# Side chains at the interface of a minibinder and an Xcc1710-like domain

Target sequence: MKLNIDSSSARYIINAYETGRITVNNQVYSQSLIVTSDQLINQWEPARVEQIDATHILYLVELNPEIILLGTGKTLQFPHPELISIAMQQGIGFEVMDTGSACRTYNILSAEDRNIAAALIML

Starting binder sequence: MKGLSAQEKIELFLKLQKETRKEVYEKMKKEKDPEKLKEDFEKYKKQEKELNKLIDEIAEMNQ

Structure prediction before any mutation:
């Protein structure tokens, strides 16, 4: 058996979103998840914005993205400003939008080779 | 924003995200008074909605 060295870390593309379901690289997910260009983390603990705490934000910071995109579900919901400040203190952009907008933003910026972490709540 | 390509609008989004947010980031980062932090946060939220509108425009151009 031969194993070709494949330099492609699979780039993750969000194919579709509807309330409660995101399709990433043709697989369907219904739990909160994190998508970056080289990782899919399909169990991000918060199911709602009010469940986000500092530990959840620090996890995203550890991925060292240029920008964190927080998809807040069907509607736009801002987390507590203290949580947003955690990312700001590290020089990481923190943008908040509904999950549909976050999916579109992720696809646009990742196609430009930007280092983006999209943390997506399904609601 | 007439006349800008989708790529130029992406670059504008990234520039505005970085520059427009910088003042608000610096104020929120230093603010210890909860009431003043709340005021800074309202400005953050307003800018966020304007940036979201720009990204929606970019998405429509790629249809």
């Amino acid at each position: 058996m031969k194993l070709n060295i494949d330099s492609s870390s699979a780039r993750y593309i969000i194919n579709a979103y509807e309330t409660g379901r995101i399709t990433v690289n043709n697989q369907v997910y219904s739990q909160s998840l994190i998508v970056t260009s080289d990782q899919l983390i399909n169990q991000w603990e918060p199911a709602r914005v009010e469940q986000i705490d500092a530990t959840h934000i620090l996890y995203l910071v550890e991925l060292n993205p240029e920008i964190i995109l927080l998809g807040t579900g069907k509607t736009l919901q801002f987390p507590h400003p203290e949580l947003i400040s955690i990312a700001m203190q590290q020089g990481i952009g923190f943008e908040v939008m509904d999950t549909g907008s976050a999916c579109r933003t992720y696809n646009i910026l990742s196609a430009e080779d930007r280092n983006i972490a999209a943390a997506l709540i399904m609601l | 924003m007439k006349g800008l390509s989708a790529q130029e609008k992406i670059e504008l989004f990234l520039k505005l995200q970085k520059e427009t947010r910088k003042e608000v980031y610096e104020k929120m980062k230093k603010e210890k008074d909860p009431e003043k932090l709340k005021e800074d946060f309202e400005k953050y939220k307003k800018q966020e909605k304007e940036l979201n509108k720009l990204i929606d425009e970019i998405a429509e151009m790629n249809q």

The target is an Xcc1710-like domain-containing protein from Gammaproteobacteria. The site centers on a strand, G93 to M97, with accessible backbone groups and an acidic side chain, E95. On one side lie the loop residue F78 and a helix carrying P81, I84 and M88. On the other lie a helix carrying R104, T105, I108, L109 and E112, and the loop residue R114.

The 63-residue binder lays two helices across this site. Below, residues numbered up to 63 are the binder's, and all higher numbers are the target's. Both the structures and the effects on binding are computed, not measured. Each trial edits the template, meaning the best design so far, and is compared with it.

1. What do Y25M and L51N do together? Y25, on the first helix, touches the target's M88 and G93 and hydrogen-bonds to the F94 backbone, while L51, on the second, only grazes E95. Predicted binding is about the same, and the template stays. M25 lies against S85, M88 and Q89, and N51 makes no lasting contact. R21 reaches M88, but it and Q17 lose their polar links to E95. The new packing may offset the lost bonds.

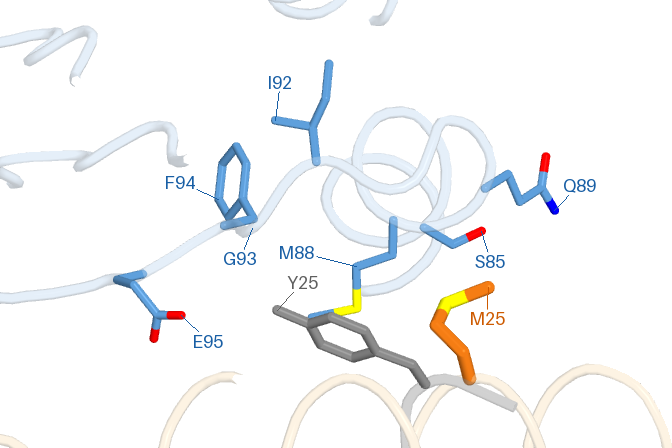
Y25M near the target's S85, M88, Q89 and F94, with the old side chain in gray, the new one in orange and target residues in blue. Throughout, dashed lines are the polar contacts of just the one model drawn; the text goes by what most predictions agree on, which may be fewer bonds.

2. How does F41W fare, enlarging a second-helix ring that rests on the target's F78, P81 and I84? The calculation finds little difference, and the edit is not kept. W41 touches the same residues, so this nonpolar patch appears to accept either ring, although Y25 loses its hold on G93 and F94.

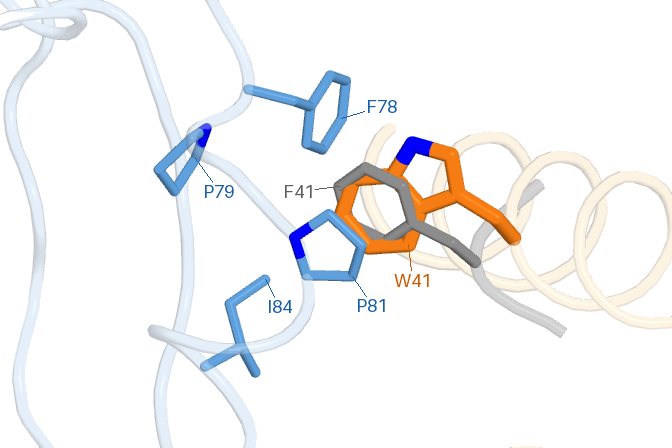
F41W beside the target's F78, P79, P81 and I84.

3. What happens when R21Q replaces a first-helix arginine that forms a salt bridge with the target's E95? The result is a large predicted gain, and this design becomes the template. Q21 settles against M88 and G93 and hydrogen-bonds to the backbone of I92 and F94, while Y25 gives up G93 and F94 and meets Q89. An amide can both donate and accept hydrogen bonds, and pairing with the backbone is probably worth more here than the salt bridge.

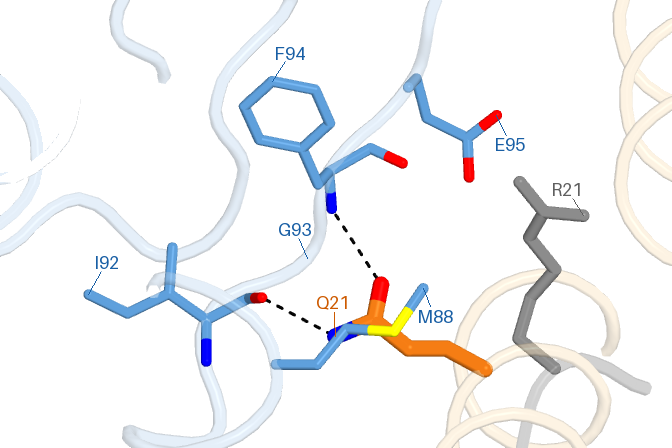
R21Q with the target's M88 and I92 to E95.

4. What comes of Q21N with I58L? Q21 bonds to the target's I92 and F94 backbone, and I58, late in the second helix, touches I108. The pair is predicted to bind far worse and is dropped. N21 keeps the F94 bond but misses I92 and G93, L58 has no steady partner, and Q17 loses its bond to E95. The shorter amide may lack the reach, though either edit could be responsible.

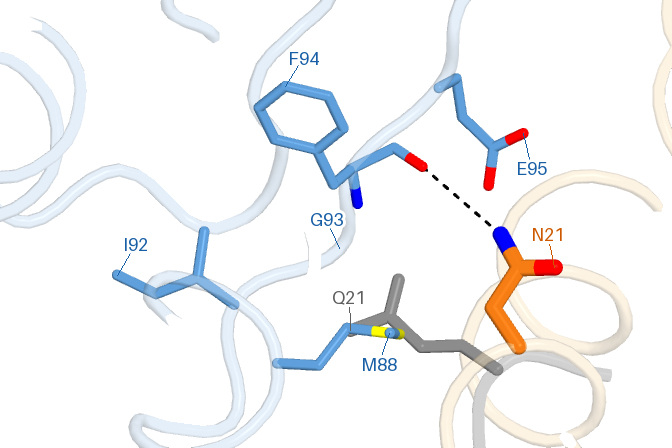
Q21N with the target's M88, I92, G93 and F94.

5. How does the template respond to Y25F and A59E? Y25 lies on the target's M88 and Q89, and A59 against R104. The calculation disfavors the pair, and neither edit is kept. The binder sits differently on the target, with F25 on F78, P81 and I84 and E59 in a salt bridge with R104. That arrangement seems a poorer fit, but the shift cannot be assigned to one edit.

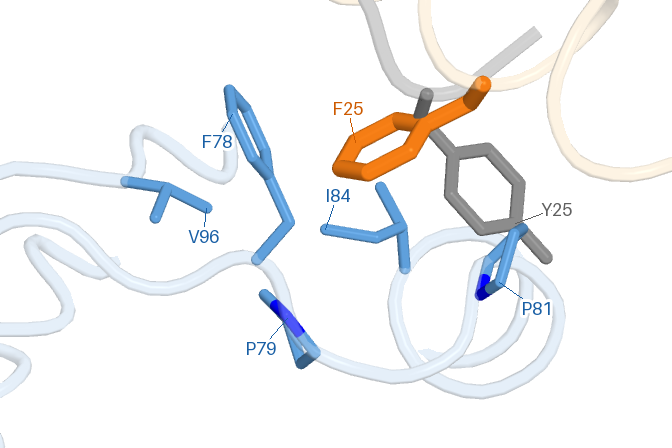
Y25F near the target's F78, P81 and I84, with the old binder overlaid on the new pose.

6. What does I10E do early in the first helix, where isoleucine rests on the target's I108 and E112? It brings a large predicted loss, so I10 stays. The variant cannot be placed reliably on the target, leaving no new contacts to interpret. Plausibly, glutamate removes nonpolar cover from I108 and brings a negative charge too near E112.

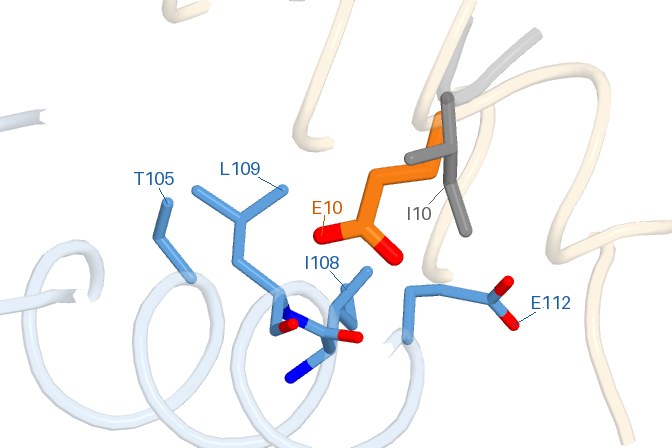
I10E overlaid on the earlier pose, near the target's T105, I108, L109 and E112.

7. What follows from the larger side chains of L14Y and A59M, where L14 touches the target's R114 and A59 touches R104? They are predicted to weaken binding greatly and are set aside. Y14 spreads over I67, L109, R114 and I116, and M59 adds I108, but Q21 loses its bond to I92. Extra bulk may nudge the first helix out of position, though the two edits' effects are not separated.

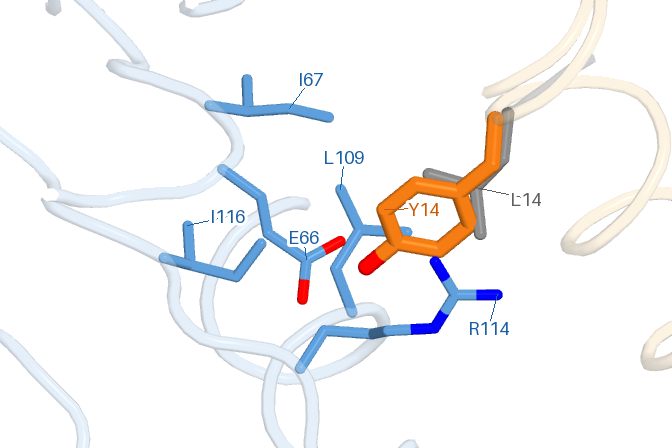
L14Y among the target's I67, L109, R114 and I116.

8. What about L14M alone, replacing that same leucine beside the target's R114? This design is predicted to bind much worse, and the template keeps L14. M14 lies on I67, E95 and L109 instead of R114, and the binder gains contacts elsewhere, including a bond from K18 to the G91 backbone. These contacts do not explain the loss, though leucine's compact, branched shape may matter.

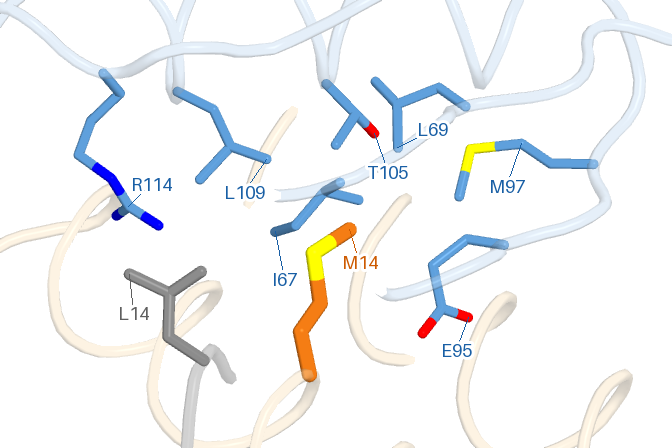
L14M among the target's I67, E95, L109 and R114.

9. How does Y44M fare in the second helix, where tyrosine covers the target's F78, I84 and M88? The calculation strongly disfavors it, so Y44 remains. M44 still reaches F78 and I84 but not M88. F41 also loses I84 and F13 loses L109, while E11 gains a salt bridge to R114. A broad, rigid ring probably fills this hydrophobic patch better than a thin, flexible chain.

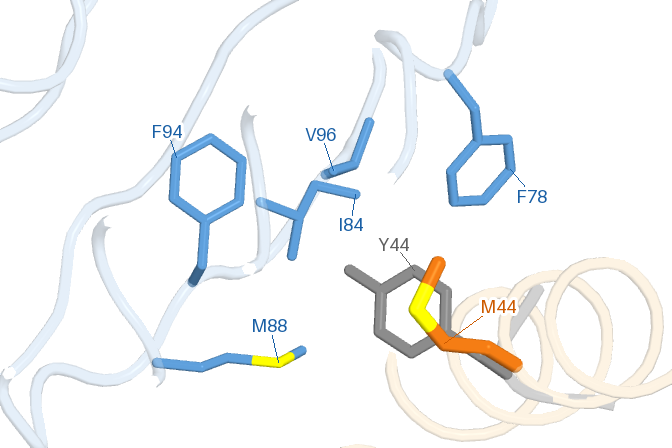
Y44M with the target's F78, I84, M88 and F94.

10. What happens when Q21E and E48K rearrange the charges around the target's E95? Q21 bonds to the I92 and F94 backbone, while E48 touches F78, bonds to the V96 backbone and sits close to E95. The outcome is a predicted loss, and both edits are dropped. K48 forms a salt bridge with E95, but E21 brings its own negative charge nearby and loses the I92 bond. Glutamate's inability to donate that bond may be the cause, though K48 could contribute.

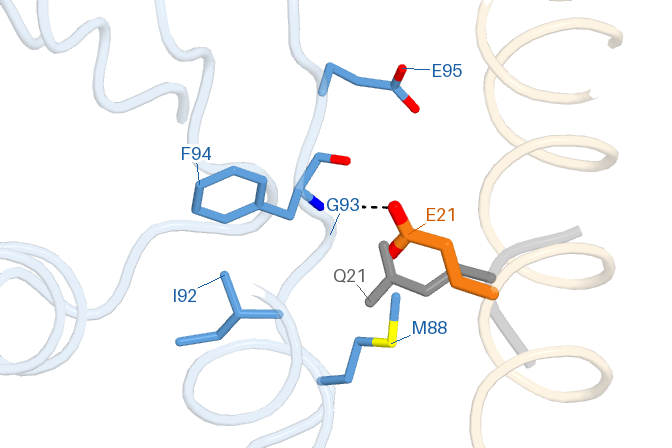
Q21E with the target's M88, I92, F94 and E95.

11. What do E48S and I55M do along the second helix? E48 lies against the target's F78 and like-charged E95 and bonds to the V96 backbone, and I55 touches T105 and I108. Together the edits are predicted to strengthen binding, and both enter the template. S48 loses the V96 bond but keeps F78 and hydrogen-bonds to E95, while M55 extends the packing to L109. Relief of repulsion and wider nonpolar contact may both help.

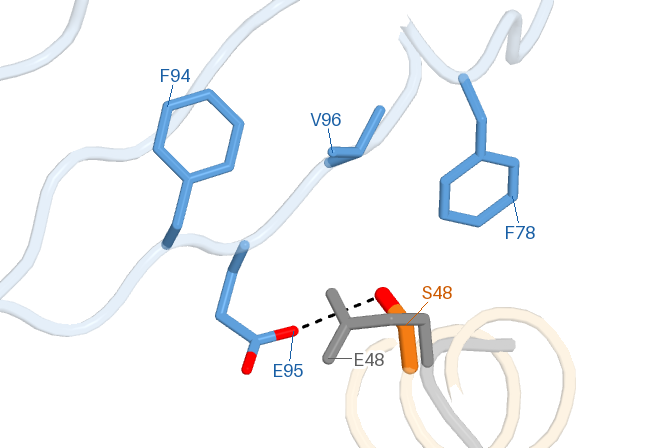
E48S with the target's F78, F94, E95 and V96.

12. How do Q17M and Q21S fare, replacing one glutamine bonded to the target's E95 and another bonded to its I92 and F94 backbone? A large predicted loss follows, and both glutamines stay. M17 rests on I67 and E95, and S21 touches only M88. Losing the hydrogen bonds at both positions probably outweighs the added packing by L14 and a new salt bridge from K18 to E66.

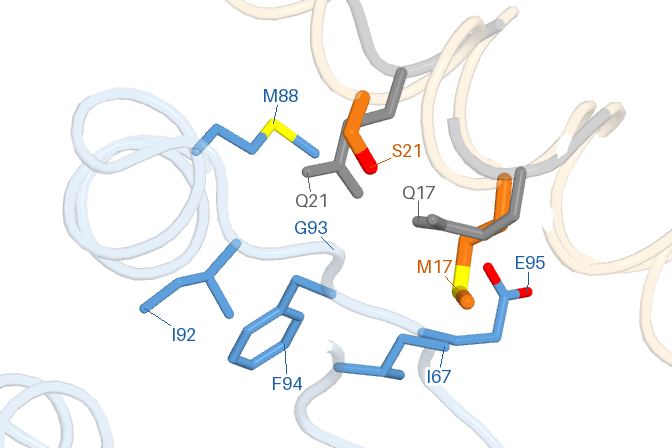
Q21S and Q17M with the target's I67, M88 and I92 to E95.

13. What does S48A change, given that serine touches the target's F78 and bonds to E95? It is predicted to bind worse, so S48 is retained. A48 keeps the F78 contact but has no hydroxyl to offer E95. This suggests that serine contributes through its hydrogen bond, beyond being small and uncharged.

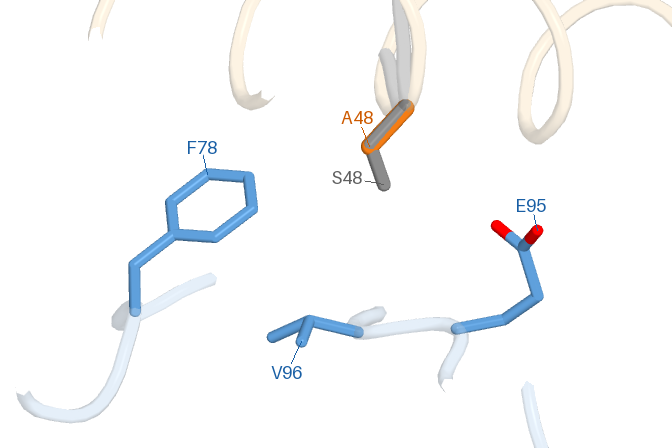
S48A beside the target's F78, E95 and V96.

14. What happens when L14E puts an acid where leucine lies against the target's R114? The edit is predicted to weaken binding sharply and is not kept. E14 does form a salt bridge with R114, but the binder's K18 now sits near that same positive charge. Q21 trades its I92 bond for one to E95, and S48 loses its own bond to E95. As with tyrosine and methionine, new contacts seem unable to replace leucine's fit.

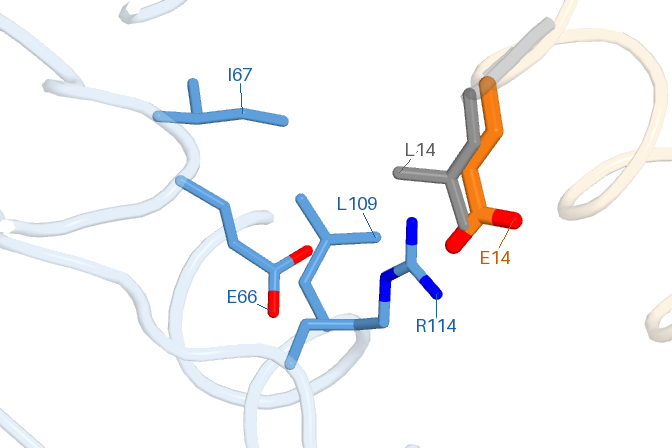
L14E among the target's E66, I67, L109 and R114.

15. How does K45L fare, where a second-helix lysine lies against the target's F78? It is strongly disfavored by the calculation, and K45 stays. L45 still touches F78, but the neighboring Y44 no longer does. A branched side chain may sit less comfortably by the ring than lysine's slender one, though the contacts hardly explain so large an effect.

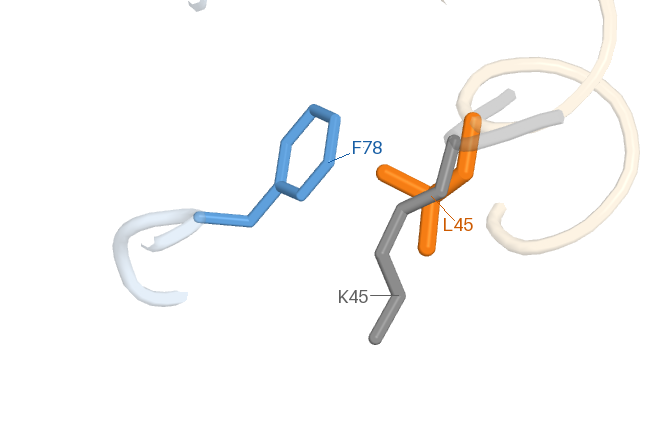
K45L beside the target's F78.

16. What does Q21W do in place of the glutamine that touches the target's M88 and G93 and bonds to I92 and F94? It gives a predicted loss, leaving the template unchanged. W21 covers M88, G91 and G93 but makes neither backbone bond. Packing apparently makes up for only part of what the amide supplies.

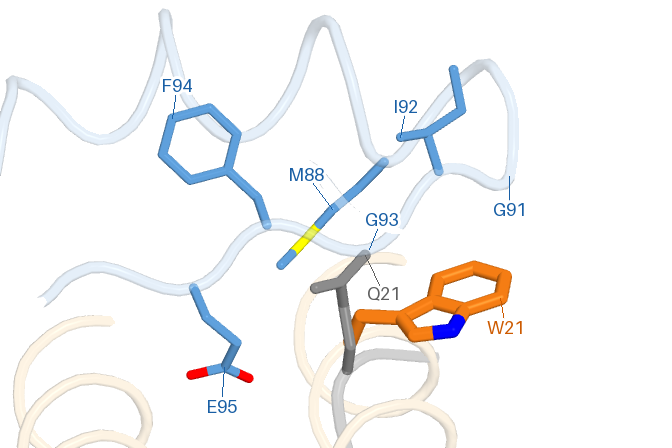
Q21W with the target's M88 and G91 to E95.

17. What comes of V24F, at a first-helix position with no lasting target contact? The calculation favors it, and it joins the template. F24 reaches the target's P81 and M88, Y25 adds S85, and M28 adds E82 and S85, although Y44 lets go of F78 and I84. The ring probably fills space over the target helix that valine is too short to reach.

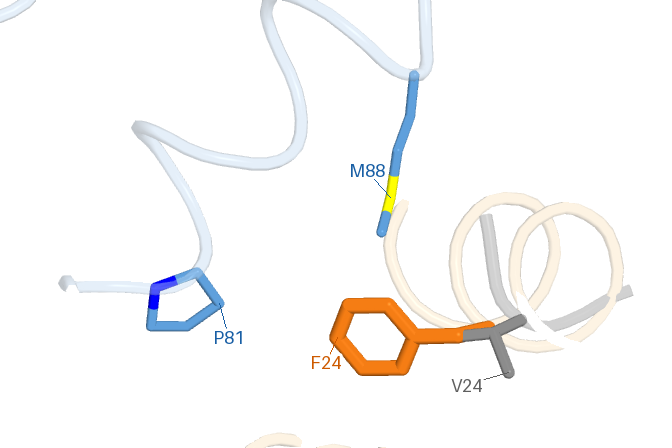
V24F beside the target's P81 and M88.

18. How does Q17M fare alone, replacing the glutamine that touches and hydrogen-bonds to the target's E95? It is predicted to bind worse and is dropped. M17 lies on I67, G93 and E95, and F13 gains contacts, but the bond from position 17 disappears, as do those from Q21 to I92 and N52 to E95. Q17 likely supports a polar network that nonpolar contact cannot replace.

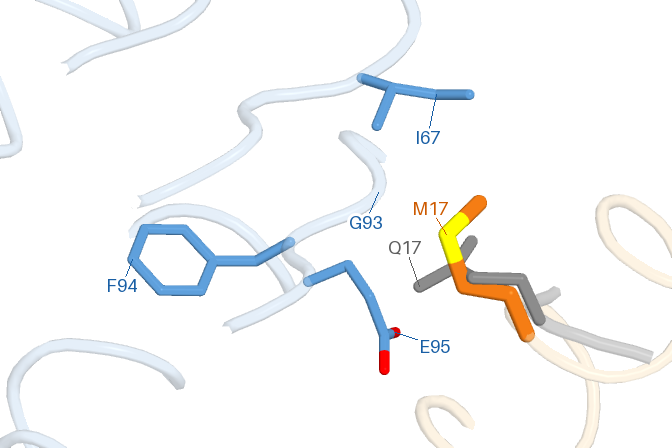
Q17M with the target's I67, G93, F94 and E95.

The best design overall comes from trial 17 and carries R21Q, V24F, E48S and I55M. It is predicted to bind far better than the start, and its interface is modelled with confidence.

Final binder sequence: MKGLSAQEKIELFLKLQKETQKEFYEKMKKEKDPEKLKEDFEKYKKQSKELNKLMDEIAEMNQ

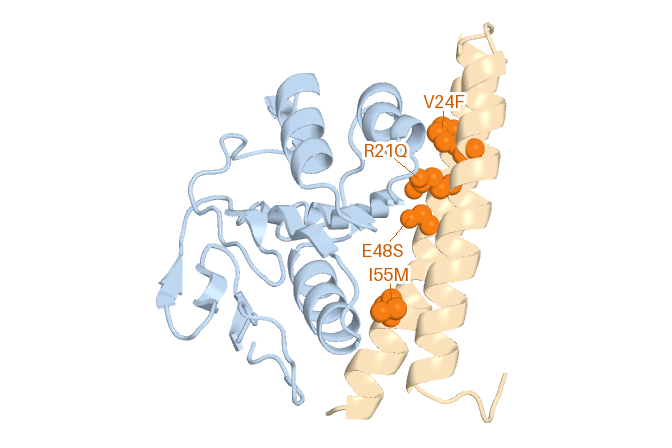
The final complex, with the target in pale blue, the binder in pale orange and the side chains that differ from the start as orange spheres.

Along the target's central strand, the predictions favor neutral hydrogen-bonding side chains. The clearest case is the binder's Q21, which pairs with the I92 and F94 backbone, while Q17, S48 and N52 bond to E95. On the flank formed by the target's F78, P81, I84 and M88, they favor rings: F24, Y44, and either phenylalanine or tryptophan at 41, with K45 kept beside F78. On the opposite flank they favor nonpolar side chains, with I10 on I108 and E112 and L14 against R114. M55 covers T105, I108 and L109, though its predicted gain comes only in combination with S48.

The predictions argue against acids at binder positions 10 and 14, against trading the strand's hydrogen bonds for nonpolar packing, and against assuming that another hydrophobic residue can stand in for L14 or Y44. At this site, an added salt bridge or a wider spread of contacts does not by itself bring a predicted gain.